Side-chain swaps in an antibody against a bacterial DNA-binding protein

The target is a DNA-binding protein from Gammaproteobacteria. The binding site spans helical surfaces and loops near both ends of its chain.

Target sequence: MPNTSITEQARQQARENLVKRGQSAKDFAEQHNLNPSTVYAVLSGQSRCRRGEAHRAAVLLGIKDGVIEQ

Starting antibody Fv: VH: EVQLVQSGAEVKKPGASVKVSCKASGYTFTRYMMHWVRQAPGQGLEWIGGINILSGTQIYRRKFQGRVTMTADTSTSTVYMELSSLRSEDTAVYYCARTNGTPFPYWGQGTLVTVSS VL: DVQVTQSPSSLSASVGDRVTITCRSSQSLLLDSGNNGLSWYLHKPGKAPQLLIYEASKRASGVPDRFSGSGSGTDFTLTISSLQPEDFATYYCMQSLDLLYTFGQGTKVEIK

Computed backbone of the complex, before any changes:
């Protein structure tokens, strides 16, 4: 069965980092020109984050390695 | 050419903290995560954690959570790793390493941290 | 955490020998892309580790073609087809299934 490159520990750390910075998932999405629903799906584990906007969101959240795009 | 240059060796007493720097050049500093890996004498390589430079988010190996902090200074293209409450088991060579979407094509030269009474 | 275990822990070999090192993962490293999150490193005392193989089978830039990687899922192999004097080192596999990376314990390749 294929595995994802994102664990719940990584997602939990990302959620905690947003709280530490006083930043909502919506604020993060706006800062990085992402759809808020994409950021929510990545943080909850409902996205595989394989390609496209979900991949970019996961990389920016620091839960997946990749080229960090603006 | 990508280069990662680390700060010099440190000698510390148990209970102290150490802050190791890693200065990056030859690429856009905010485009890649920076990671830290250590090797204690007679031991293998151990991944400690990483930091996303652009977002500032960090991820750590559980055994280091609470004792390690990674920060980045984009104005100097430098990442820092601080390890607190040092023990003799923390004696190791510490490396910064940069991903390229896959880990790890680029490594710093290493920083020896010695913890002794 | 995902664990990776190397075999053997050490070996002795002569220049020109074919060397095979294995890495076994506690979980499948096969990603949705069809690639495997496994890399191989060479490490010599006093030097930084050097990436040899990424995604199980792809050679990093500048790595000689005597180095090859194979395997998928849980079982992986690094092969050195004809050992050279500069290849005496400790070799590590590392899983990158997720961002919580784990190295194998290492395999020391020594000159006979």

All structures here are computed, and each verdict rests on a prediction about the interface, not on a measured affinity. HC and LC mark the antibody's heavy and light chains, each numbered sequentially; residues without a prefix belong to the target. Each candidate is compared with the parent, the best design so far.

1. Does LC Y101→M improve the fit to the target? No, predicted binding worsens sharply. In CDR-L3, the tyrosine hydrogen-bonds to D65, and methionine has no hydroxyl to do the same. That loss may be the cause, although the candidate cannot be placed reliably on the target.

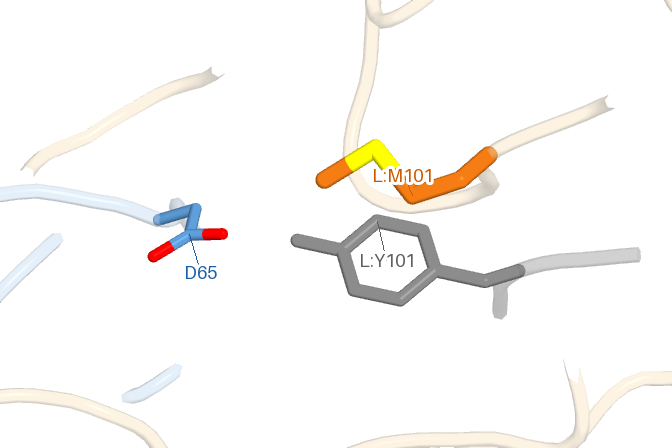
LC Y101→M beside target D65, with the old side chain gray, the new one orange and target residues blue. Throughout, dashed lines are the polar contacts of just the one model drawn; some don't hold up in repeat predictions, and the text doesn't count them.

2. Does binding rise after HC Y32→V and HC S55→W? No, it is predicted to fall steeply. The parent's CDR-H1 tyrosine rests on V67, while its CDR-H2 serine hydrogen-bonds to the L60 backbone and, through its own backbone, to R21. Tryptophan may crowd this spot, but the new pose is uncertain and either swap could be responsible.

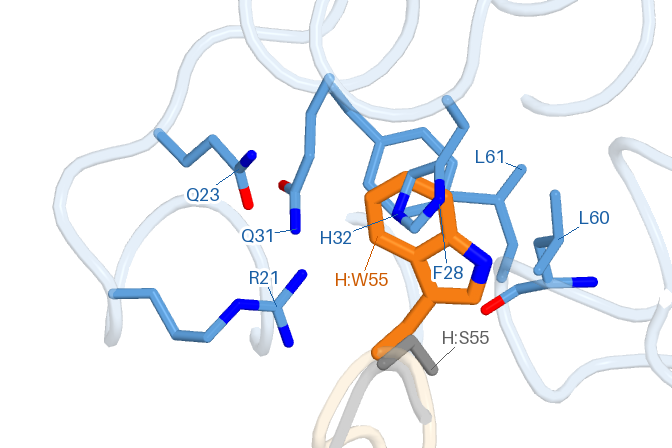
HC S55→W laid onto the parent's pose, near target R21, F28, L60 and L61.

3. What is the expected affinity change for HC T99→S with LC L30→G? A large increase. In CDR-H3, threonine only leans on D65, whereas serine hydrogen-bonds to it. In CDR-L1, glycine still bonds to N3 through its backbone. Elsewhere, HC G56 gains a backbone bond to R21, and LC Y101 settles against D65. A well-placed hydroxyl plausibly suits that carboxylate, though neither swap is tested alone. Both carry forward.

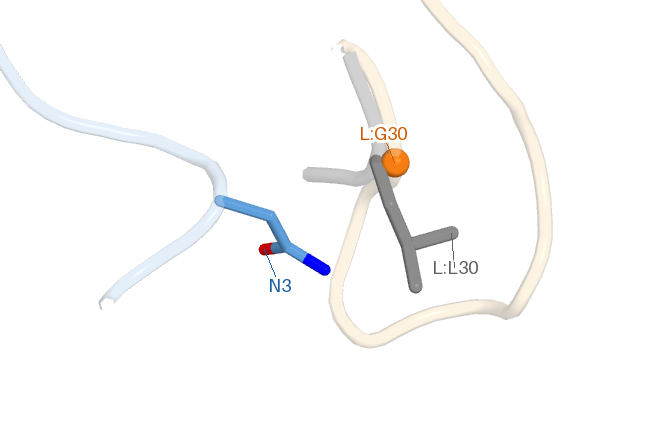
LC L30→G beside target N3.

4. Would dropping LC D98→Q mean missing a better binder? Yes, it is predicted to bind better. The CDR-L3 aspartate only grazes T4, S5 and I6, while glutamine hydrogen-bonds to the T4 backbone and lies against S5 and T7. Its longer reach and ability to donate hydrogen bonds probably help. This candidate becomes the parent.

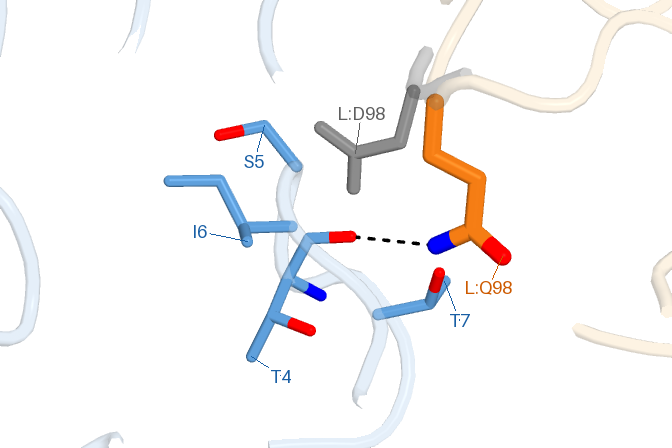
LC D98→Q alongside target T4, S5, I6 and T7.

5. How does LC Y101→R affect recognition of the target? Predicted recognition suffers. Arginine replaces the hydrogen bond to D65 with a salt bridge, but LC D1 and LC L100 lose hold of Q9. Matching the charge apparently does not make up for losing tyrosine's fit.

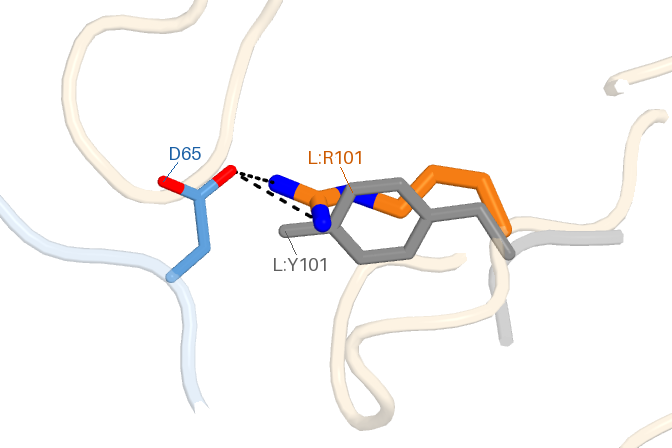
LC Y101→R beside target D65.

6. Do LC G30→T and LC L31→Q improve complementarity? No, modelled binding is essentially unchanged. The glycine only brushes N3, and neither the leucine nor the new residues hold a lasting contact, so these CDR-L1 side chains seem to contribute little. The parent stays.

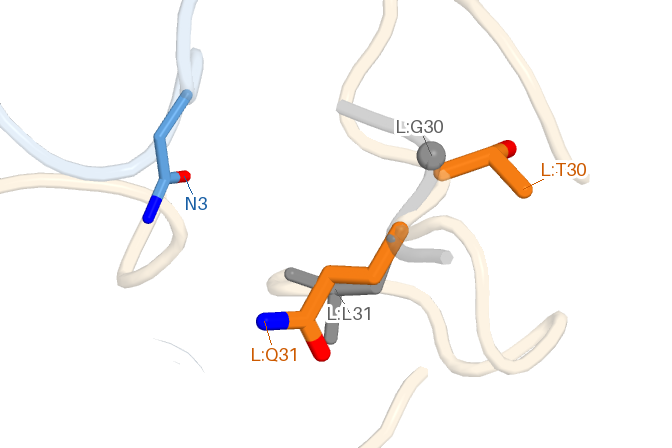
LC G30→T and LC L31→Q near target N3.

7. Does binding rise after HC I53→P and HC T57→A? Yes, it is predicted to rise. In CDR-H2, proline meets I68, where isoleucine had no stable contact. Alanine stays against L61 but gives up threonine's contact with R21 and its bonds to the backbone of L60, L61 and G62. HC N52 also reaches I68. Closer nonpolar packing may outweigh the lost bonds, and the pair enters the parent together.

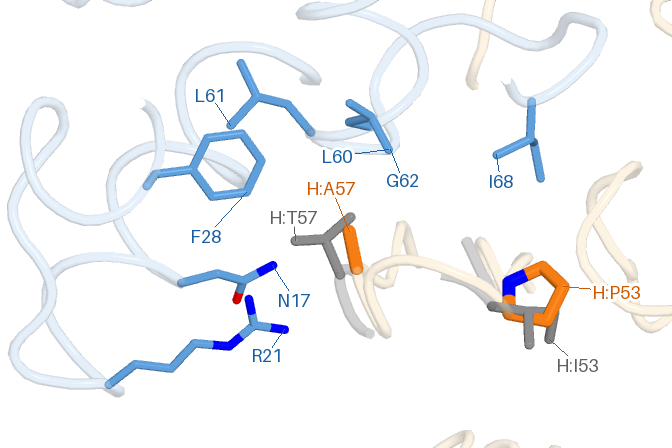
HC I53→P and HC T57→A among target R21, L60, L61, G62 and I68.

8. What affinity change is expected from HC T30→I with HC G56→D? None to speak of. Isoleucine in CDR-H1 rests on Q70, which threonine only skims. In CDR-H2, the bond to R21 survives, presumably because it uses the antibody's backbone. Neither swap is kept.

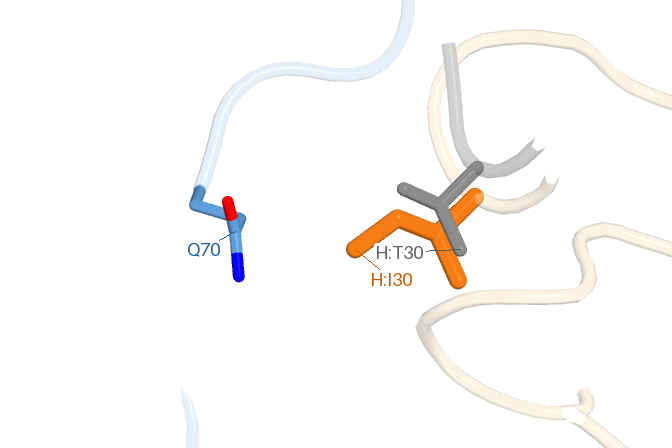
HC T30→I beside target Q70.

9. Would setting aside HC N52→W with HC Q58→S mean missing a better binder? No, predicted binding declines sharply. Serine preserves the backbone bond to N17. Tryptophan touches V59, G66 and I68 but loses asparagine's bond to the V59 backbone, and its CDR-H2 neighbours HC P53 and HC L54 come away from I68. The large ring probably disrupts a close fit, though its effect is not isolated.

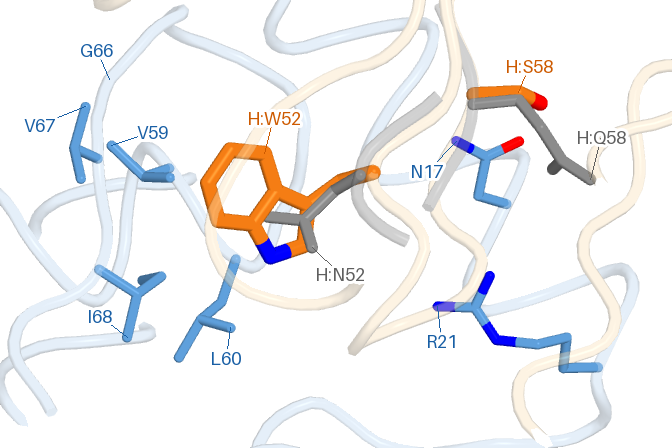
HC N52→W and HC Q58→S among target N17, V59, G66 and I68.

10. What do HC P53→W and LC L31→S do to recognition? It weakens in the prediction. Tryptophan loses proline's contact with I68, while serine merely brushes N3. HC R31 also loses its backbone pairing with I68 and its salt bridge to E69, suggesting that bulk in CDR-H2 unsettles the grip on the target's tail.

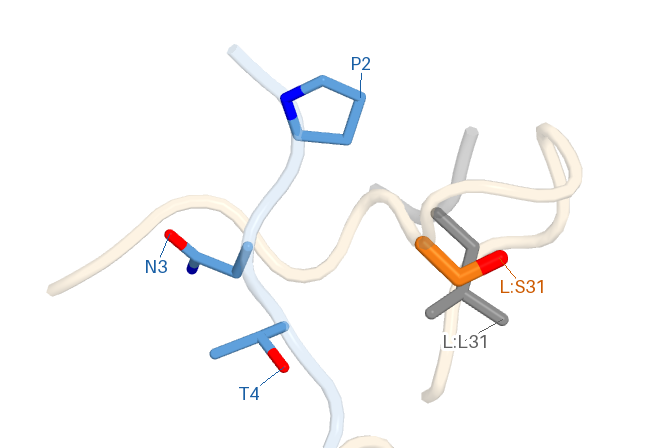
LC L31→S near target P2, N3 and T4.

11. Do HC T30→S and HC R31→H improve the fit? No, computed binding worsens. In CDR-H1, serine gives up only glancing contacts. Histidine keeps the bonds to the I68 backbone but lies against E69 without arginine's salt bridge, and CDR-H2 loses its packing on I68. A mostly neutral ring is probably a poorer partner for glutamate.

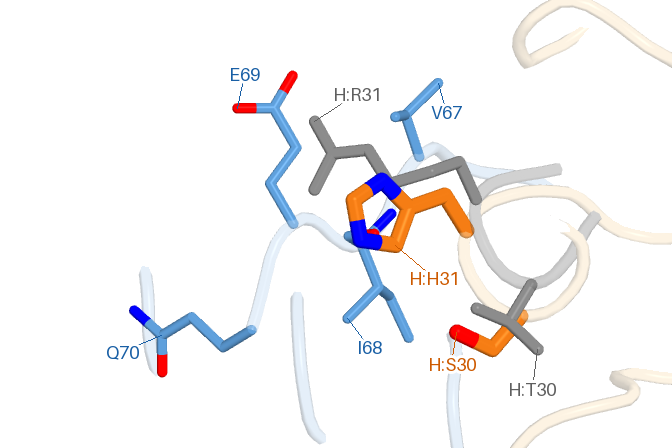
HC T30→S and HC R31→H beside target V67, I68, E69 and Q70.

12. Does predicted binding rise after HC H35→P? No, it stays about flat. The histidine in CDR-H1 hydrogen-bonds to D65, and proline makes no lasting contact. The bond seems dispensable, perhaps because HC S99 and LC Y101 also serve D65. The parent is unchanged.

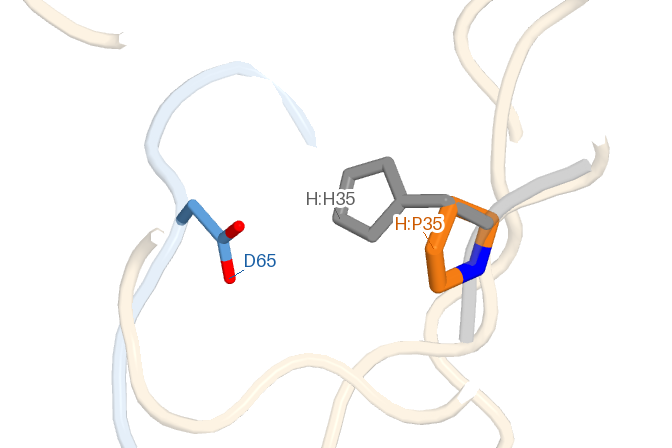
HC H35→P near target D65.

13. What is the expected affinity change for HC G101→H? Hardly any. Glycine and histidine alike only skim D65, G66 and V67, so the added ring in CDR-H3 appears to find nothing to grip. Glycine stays.

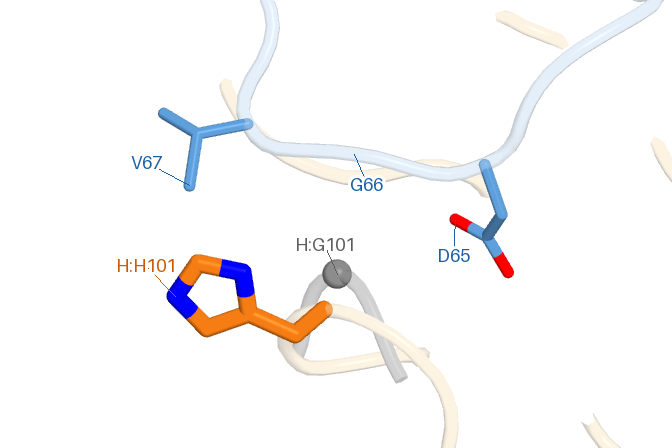
HC G101→H near target D65, G66 and V67.

14. Would leaving out HC H35→N with LC L31→K cost us a better binder? No, it is predicted to bind about the same and is left out. Asparagine loses the bond to D65, again without evident penalty. Lysine, like leucine before it, finds no steady partner.

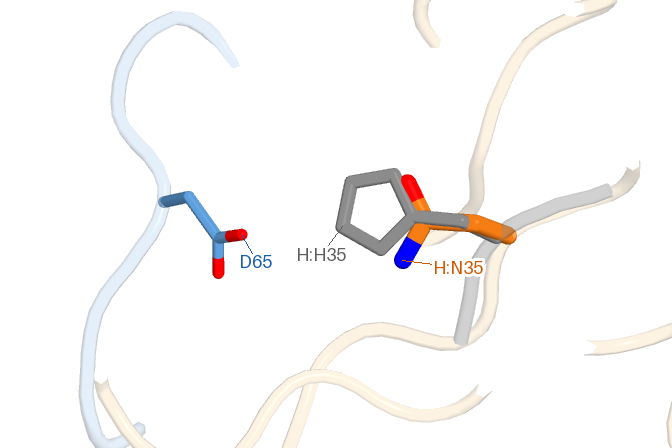
HC H35→N near target D65.

15. How do HC M33→F and HC N52→Q affect recognition? It looks essentially the same in the model. In CDR-H1, phenylalanine extends methionine's contact with D65 to V59, G62 and K64. Glutamine touches V59 but loses asparagine's hydrogen bond there and its contact with I68. Gains and losses may cancel, and the parent stands.

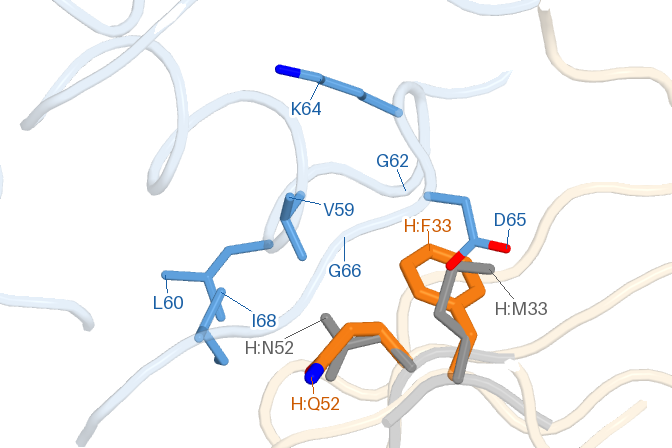
HC M33→F and HC N52→Q among target V59, G62, K64, D65 and I68.

16. Do HC T30→V and LC L99→D improve complementarity? No, predicted binding is far weaker. Valine, like threonine, hardly reaches the target. In CDR-L3, aspartate hydrogen-bonds to S5 and T7 but abandons leucine's packing on I63 and K64, and HC R31 loses its salt bridge. Putting a charge in place of that nonpolar contact is the likelier cause.

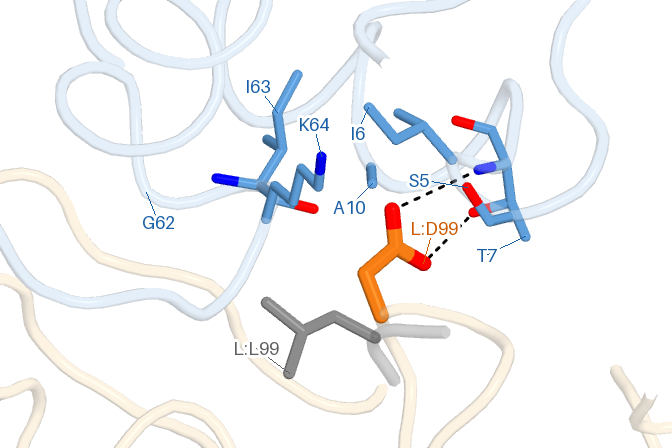
LC L99→D among target S5, T7, I63 and K64.

The best design is candidate 7, which is predicted to bind far better than the start and has a confidently modelled interface. It carries HC I53→P, HC T57→A, HC T99→S, LC L30→G and LC D98→Q.

Final sequence: VH: EVQLVQSGAEVKKPGASVKVSCKASGYTFTRYMMHWVRQAPGQGLEWIGGINPLSGAQIYRRKFQGRVTMTADTSTSTVYMELSSLRSEDTAVYYCARSNGTPFPYWGQGTLVTVSS VL: DVQVTQSPSSLSASVGDRVTITCRSSQSLGLDSGNNGLSWYLHKPGKAPQLLIYEASKRASGVPDRFSGSGSGTDFTLTISSLQPEDFATYYCMQSLQLLYTFGQGTKVEIK

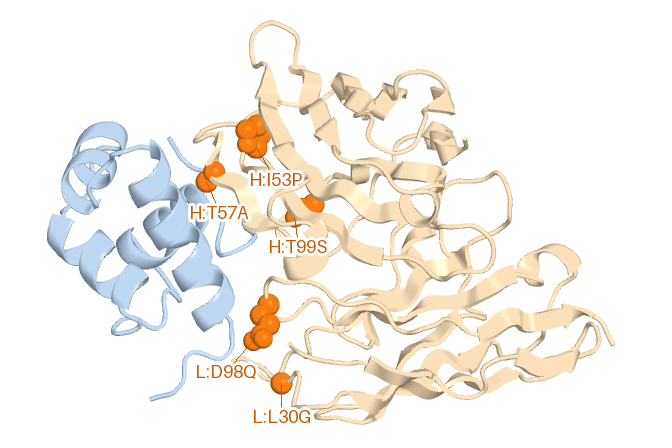
The whole final complex, with the target pale blue, the antibody pale orange and side chains that differ from the start as orange spheres.

The predictions favor hydroxyl donors around D65: tyrosine at LC 101 and, on the evidence of a paired swap, serine at HC 99. Along L60, L61 and I68 they favor a compact CDR-H2, with HC P53, HC L54 and HC A57 supplying nonpolar surface while HC N52 and HC S55 bond to the target's backbone. Arginine at HC 31 appears to suit E69, glutamine at LC 98 the stretch from T4 to T7, and leucine at LC 99 the surface of I63 and K64.

HC 35, HC 101 and LC 31 tolerate the tested changes in several candidates without predicted gain. The predictions argue against methionine or arginine at LC 101. Less directly, since these swaps come in pairs, they also disfavor tryptophan at HC 52, HC 53 or HC 55, histidine at HC 31 and aspartate at LC 99.